Designing a small binder for an ImmA/IrrE family metallo-endopeptidase

A tyrosine sits between aspartates in a surface loop of our target, a bacterial ImmA/IrrE family metallo-endopeptidase. It offers an aromatic ring amid negative charge, and we start with a 73-residue minibinder that lays two helices against it. Every structure and binding effect here comes from a computer model, and none is an experimental finding.

Target sequence: MKHPELTDVFVAAFDRLEPYIEKKYGIPVRIRDVPNPFTGDLDGAEIHVDYDVDPETALFIIAHLFGHTVQWNLSSRARTLGLTPVTPPVAEEVLKELLQYEHEAAQYSITLFHEAGVWELDRWLTDFSACDLAYLSHFYRTGEKREFFSFWTAGTPLLTPLPIPLFFPEKWLSRWDGVVI

Starting binder: SLEEIVARAAEKRARRARDDGSSTEFFFFPVPLGGGTTVEVPLSSSSLSPSERAFLPKNLSRFIREELREEEQ

That tyrosine is target Y51. From the binder's first helix, A9 and K12 touch it, while K12, R13 and R16 pair with the acidic cluster of target D33, D50 and D52. From the second helix, binder N59, L60 and F63 also meet Y51, and F55 rests on a largely nonpolar patch nearby. Each variant is made from, and compared with, the working design, meaning the best so far. Mutated positions always belong to the binder.

What happens if we change E to Q at position 52 and N to M at position 59, both in the second helix?

Prediction: the variant is predicted to bind more tightly, and becomes the working design. Binder E52 lay near target D52, like charge beside like, whereas neutral Q52 rests against target D54. Binder M59 keeps the asparagine's contacts with target I31 and Y51 and also reaches F14. Less repulsion and better nonpolar contact are both plausible causes, and we cannot separate them.

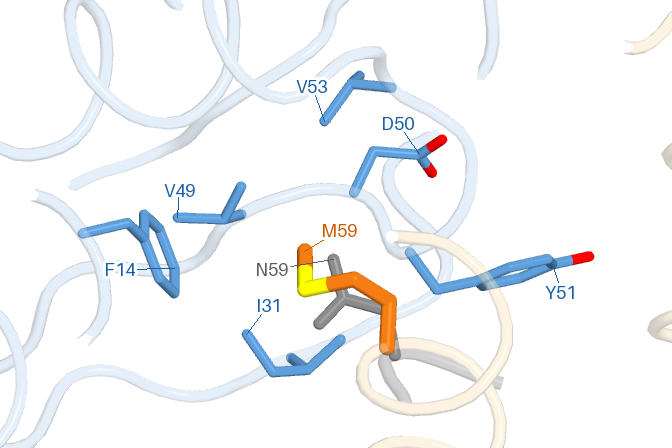
N to M at position 59 near target F14, I31 and Y51, with the old side chain gray, the new one orange and target residues blue. Here and below, any dashes link polar atoms that lie close in one sampled model; the text counts only contacts that most of the models share.

Further along that helix, what about E to V at position 67?

Prediction: predicted affinity decreases, so we keep glutamate. It only grazed target R32, and valine makes no lasting contact. Even a loosely placed negative charge may help near an arginine, and valine is also a poorer helix former.

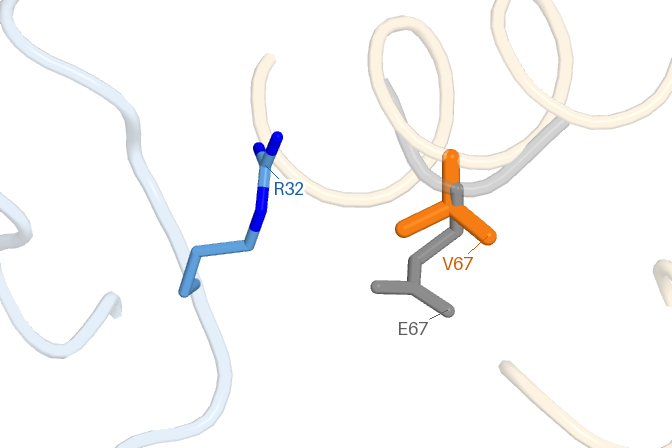
E to V at position 67, with target R32.

Suppose we change P to A at position 57 and E to R at position 70, again in the second helix?

Prediction: this pair is predicted to be helpful, and both mutations carry forward. Position 57 has no stable target contact either way. Position 70 trades a salt bridge with target R32 for a like charge beside it, and binder S51 shifts its hydrogen bond from target T7 to D8. These contacts hardly explain a gain. Removing a proline may steady the helix, but neither mutation is tested alone.

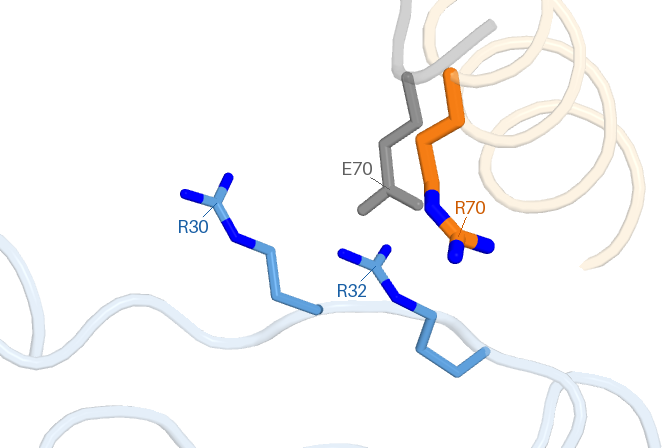
E to R at position 70, with target R30 and R32.

How does F to Y at position 63, in the same helix, fare?

Prediction: predicted affinity is essentially unchanged, and phenylalanine stays. Either ring lies against target R32, D33 and Y51. The added hydroxyl finds no new partner, so the ring seems to do the work.

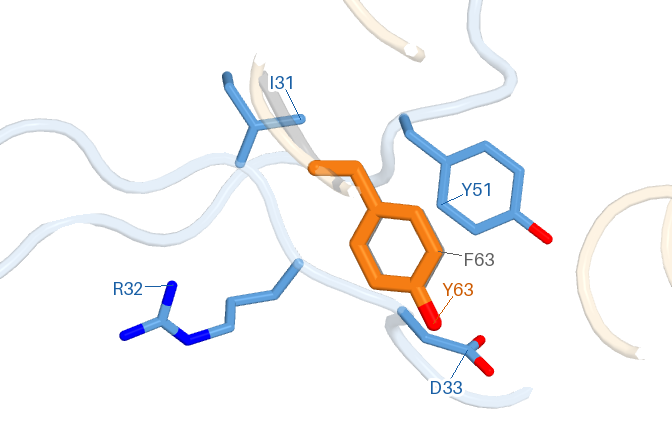
F to Y at position 63, with target I31, R32, D33 and Y51.

Back near the start of the second helix, what does Q to I at position 52 do?

Prediction: the mutation is predicted to be harmless, with no gain, so we keep glutamine. Binder Q52 now touches target M1, and isoleucine extends that to T7 and P55, while binder R16 loses some packing against target D52. This position appears to accept polar and nonpolar neutral side chains alike.

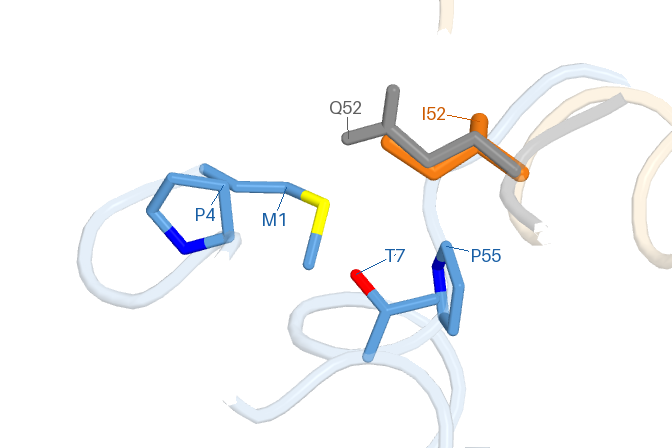
Q to I at position 52, with target M1, T7 and P55.

What if we combine F to Y at position 55 with E to N at position 67?

Prediction: the variant is predicted to bind more weakly, and we drop it. Binder F55 nestles against target V11, F14, D54, P55 and A58. Tyrosine loses F14 and A58, perhaps because its hydroxyl suits that nonpolar surface poorly. Asparagine, meanwhile, gives up the glancing contact with target R32. Either change could be responsible.

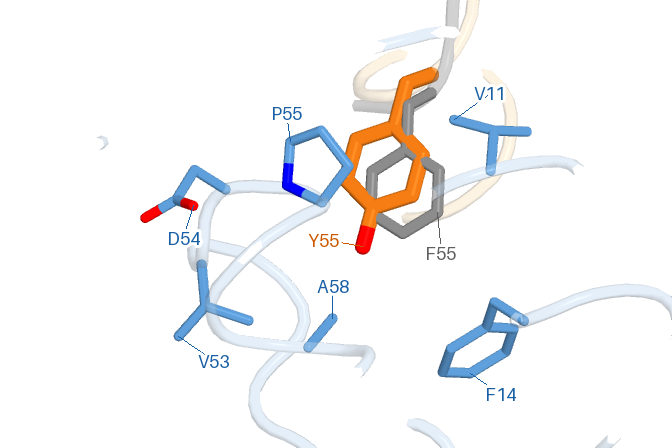
F to Y at position 55, with target V11, F14, D54, P55 and A58.

And if F to Y at position 55 comes with E to L at position 66?

Prediction: predicted affinity stays about level, and neither mutation is kept. Tyrosine loses the same contacts as before. Leucine replaces a salt bridge to target R32 with packing against R30 and R32, and binder E67 takes over the charge pairing. So tyrosine can be tolerated, which casts suspicion on the loss of E67 in the previous variant, although leucine might be masking a cost here.

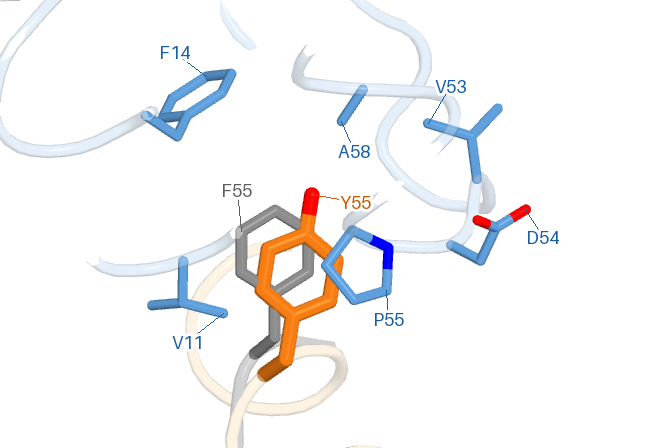
F to Y at position 55, with target V11, F14, D54, P55 and A58.

Over in the first helix, what comes of R to Q at position 8?

Prediction: the variant is predicted to bind about as well, and arginine remains. It merely brushed target Y51, while glutamine forms a hydrogen bond with target D33. Such a bond may earn little, because both partners could otherwise bond to water.

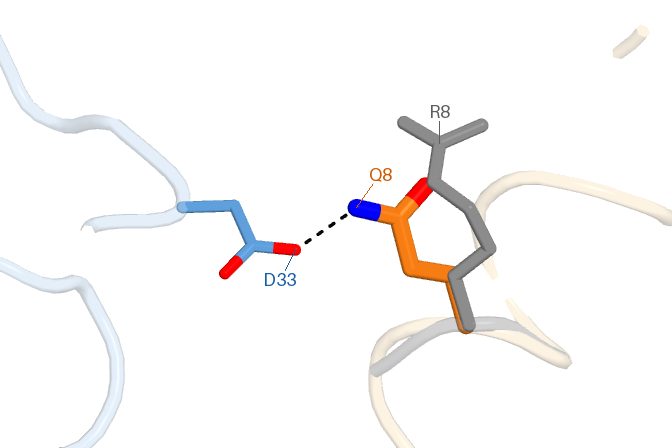
R to Q at position 8, with target D33.

Returning to the second helix, what about R to Y at position 62?

Prediction: predicted affinity barely moves, so the working design stands. Arginine forms a salt bridge with target E18, hydrogen bonds to the backbone of V29 and leans on I31. Tyrosine retains only the I31 contact. Elsewhere, binder M59 touches target F14 and binder E67 pairs with target R32, which may compensate.

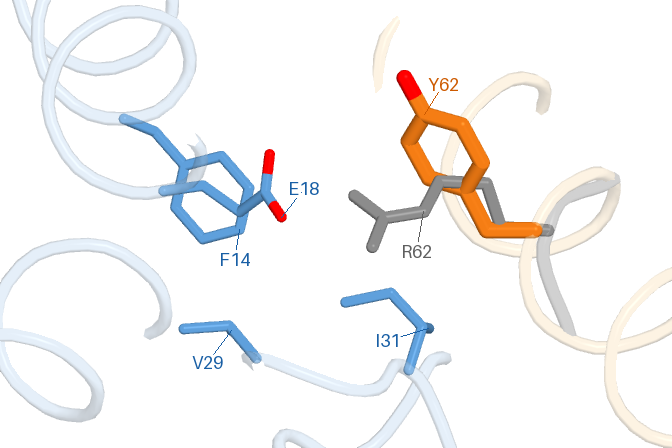
R to Y at position 62, with target E18, V29 and I31.

And R to L at position 62?

Prediction: this mutation is predicted to be neutral, and is not adopted. Leucine also keeps just the contact with target I31, and binder E67 again pairs with target R32. Arginine, tyrosine and leucine all lay carbon against I31, which may matter more than arginine's polar bonds.

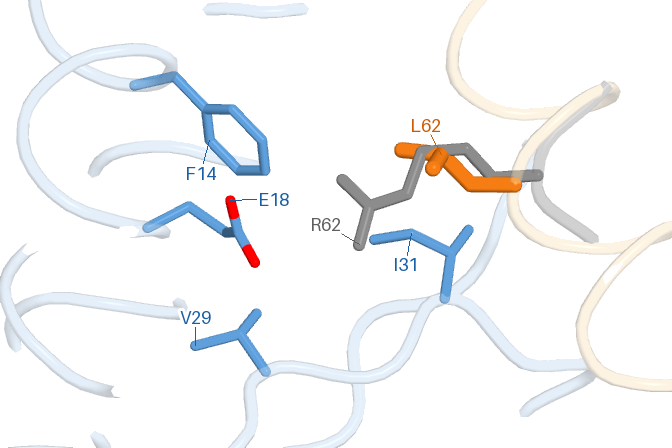
R to L at position 62, with target E18, V29 and I31.

What follows from F to V at position 55 together with L to R at position 60?

Prediction: the variant is predicted to bind far more weakly, and is discarded. The model no longer places the binder reliably, so we have no new contacts to read. Valine is probably too small for the patch around target V11 and F14, and arginine puts a charge where leucine met target Y51. We cannot divide the blame.

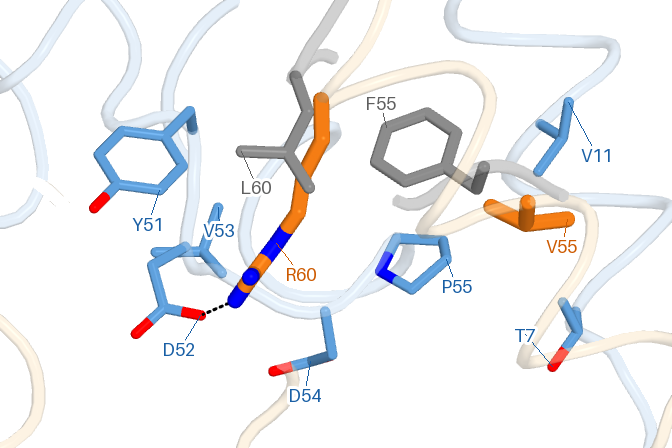
F to V at position 55 and L to R at position 60, with target V11, Y51 and P55.

What is the effect of E to D at position 66?

Prediction: predicted affinity increases, and D66 joins the working design. Both acids form a salt bridge with target R32, so the contacts do not explain the difference. Perhaps the shorter side chain gives up less freedom in making that bridge.

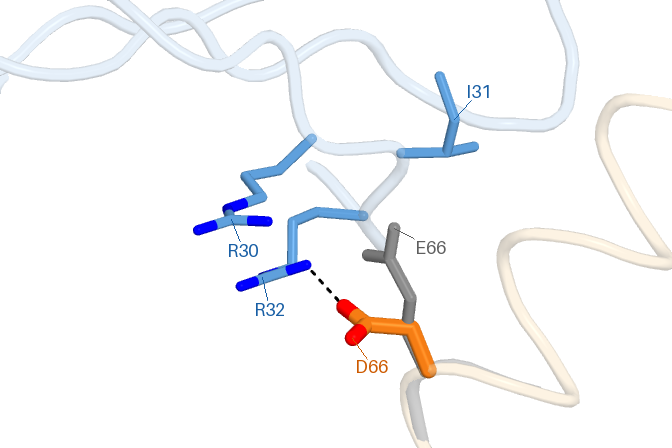
E to D at position 66, with target R30, I31 and R32.

With one mutation in each helix, how do A to P at position 9 and L to E at position 60 fare?

Prediction: together they are predicted to be harmful, and we keep neither. Proline still touches target Y51, as alanine did, but glutamate scarcely reaches the ring that leucine lay against, and the binder shifts on the target. Proline may distort the first helix, and glutamate brings negative charge toward an acidic loop. Either could contribute.

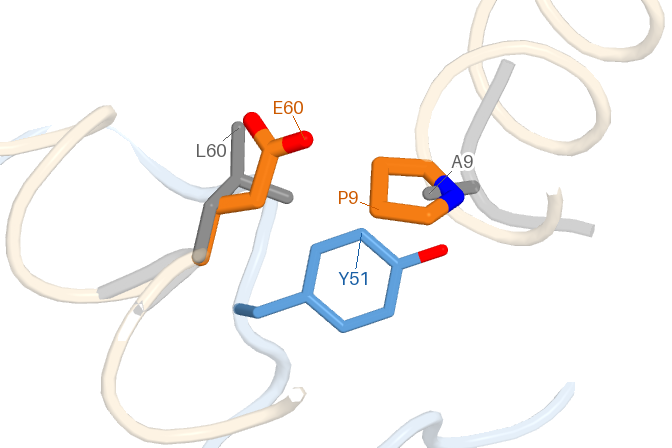
A to P at position 9 and L to E at position 60, with target Y51.

How about L to V at position 60, on its own?

Prediction: the variant is predicted to bind more weakly, so leucine stays. Valine is nonpolar too, but it is shorter and only skims target Y51. Nonpolar character without a close fit seems insufficient here.

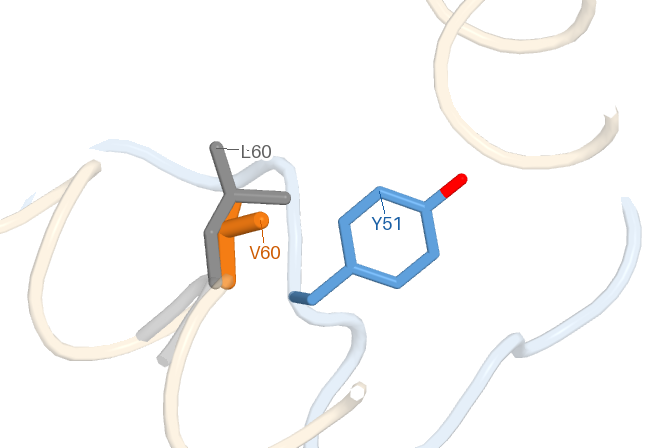
L to V at position 60, with target Y51.

What does S to P at position 44, in the binder's second strand, do?

Prediction: predicted affinity increases, and we carry P44 forward. Neither residue has a persistent target contact, so the interface offers no explanation. Proline restricts the backbone and may help hold the binder in a suitable shape.

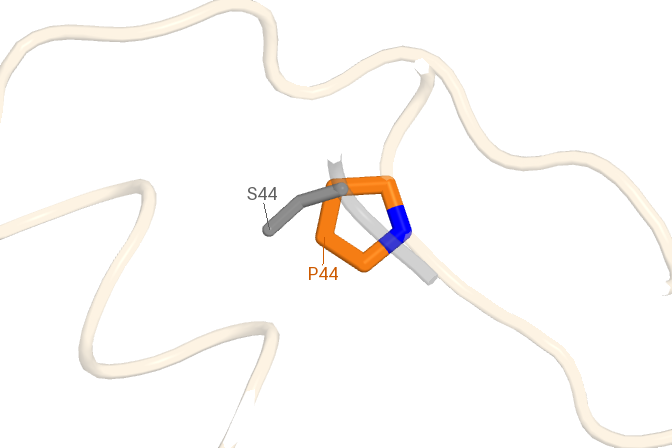
S to P at position 44, with no target residue close enough to draw.

What would L to M at position 60 give us?

Prediction: the mutation is predicted to be harmful, and leucine is retained. Methionine still lies against target Y51, and binder M59 even gains contact with target F14 and V49, so lost contact is not the explanation. Taken with valine, this suggests that leucine's particular combination of length and branching suits the space.

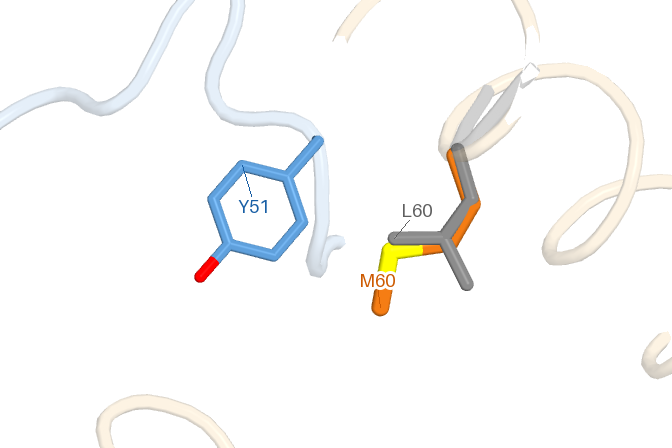
L to M at position 60, with target Y51.

What happens with E to D at position 25, in a loop, and K to R at position 58, in the second helix?

Prediction: the variant is predicted to bind much as before, and we pass it over. Neither acid at position 25 engages the target steadily, and arginine preserves lysine's salt bridge with target D15. Either positive side chain seems to serve.

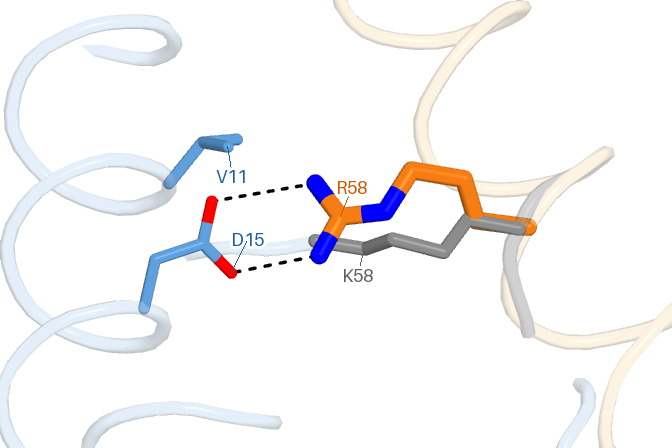
K to R at position 58, with target V11 and D15.

What if we change S to I at position 51 and M to N at position 59?

Prediction: predicted affinity decreases, and we keep neither mutation. Isoleucine touches target T7 and D8 but cannot make serine's hydrogen bond to D8. Asparagine still meets target I31 and Y51, though with a more polar side chain. Elsewhere, packing is lost against target I31, R32 and D54. This fits a preference for methionine at position 59, but the lost hydrogen bond could also account for it.

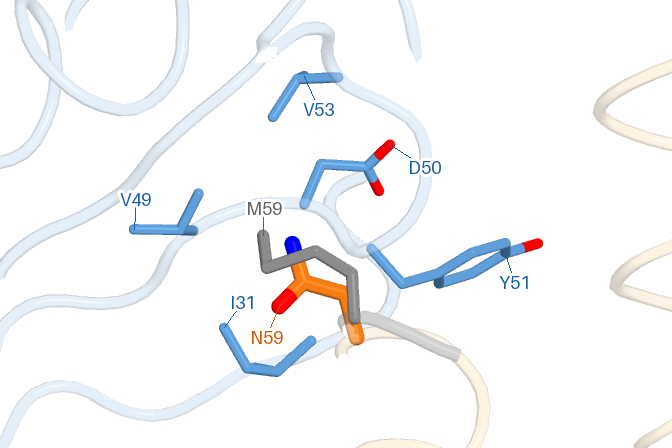
M to N at position 59, with target I31, V49 and Y51.

The best design overall is the working design we now hold, with P44, Q52, A57, M59, D66 and R70. It is predicted to bind far more tightly than the starting binder, and its interface is modelled with confidence.

Final binder: SLEEIVARAAEKRARRARDDGSSTEFFFFPVPLGGGTTVEVPLPSSSLSPSQRAFLAKMLSRFIRDELRREEQ

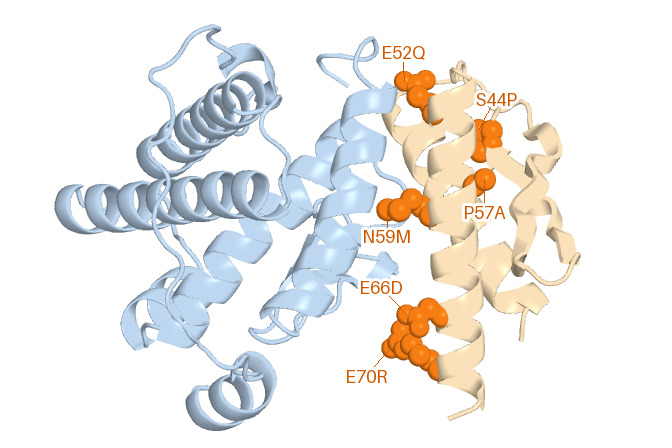
The final complex, with the target pale blue, the binder pale orange and side chains that differ from the start as orange spheres.

So what does this target want? The predictions favor close nonpolar packing around target Y51 and I31, supplied by binder A9, M59, L60 and F63. Leucine is preferred at position 60, where even valine and methionine fall short. They favor an aromatic ring at position 55, on the patch around target V11 and F14, and accept either ring tried at position 63.

Around that core, the favored design sets binder K12, R13 and R16 against the target's acidic cluster, although these are never varied. It has a positive charge at position 58 for target D15, a hydrogen bond from binder S51 to target D8, and a neutral side chain at position 52. Near target R32, the predictions favor aspartate at position 66 and glutamate at position 67. Positions 8 and 62 are more forgiving. Away from the interface, they favor proline at position 44 and, less certainly, alanine at position 57.

The predictions argue against replacing L60 or removing the acid at position 67. From paired mutations, they also suggest avoiding a small side chain at position 55 and proline at position 9.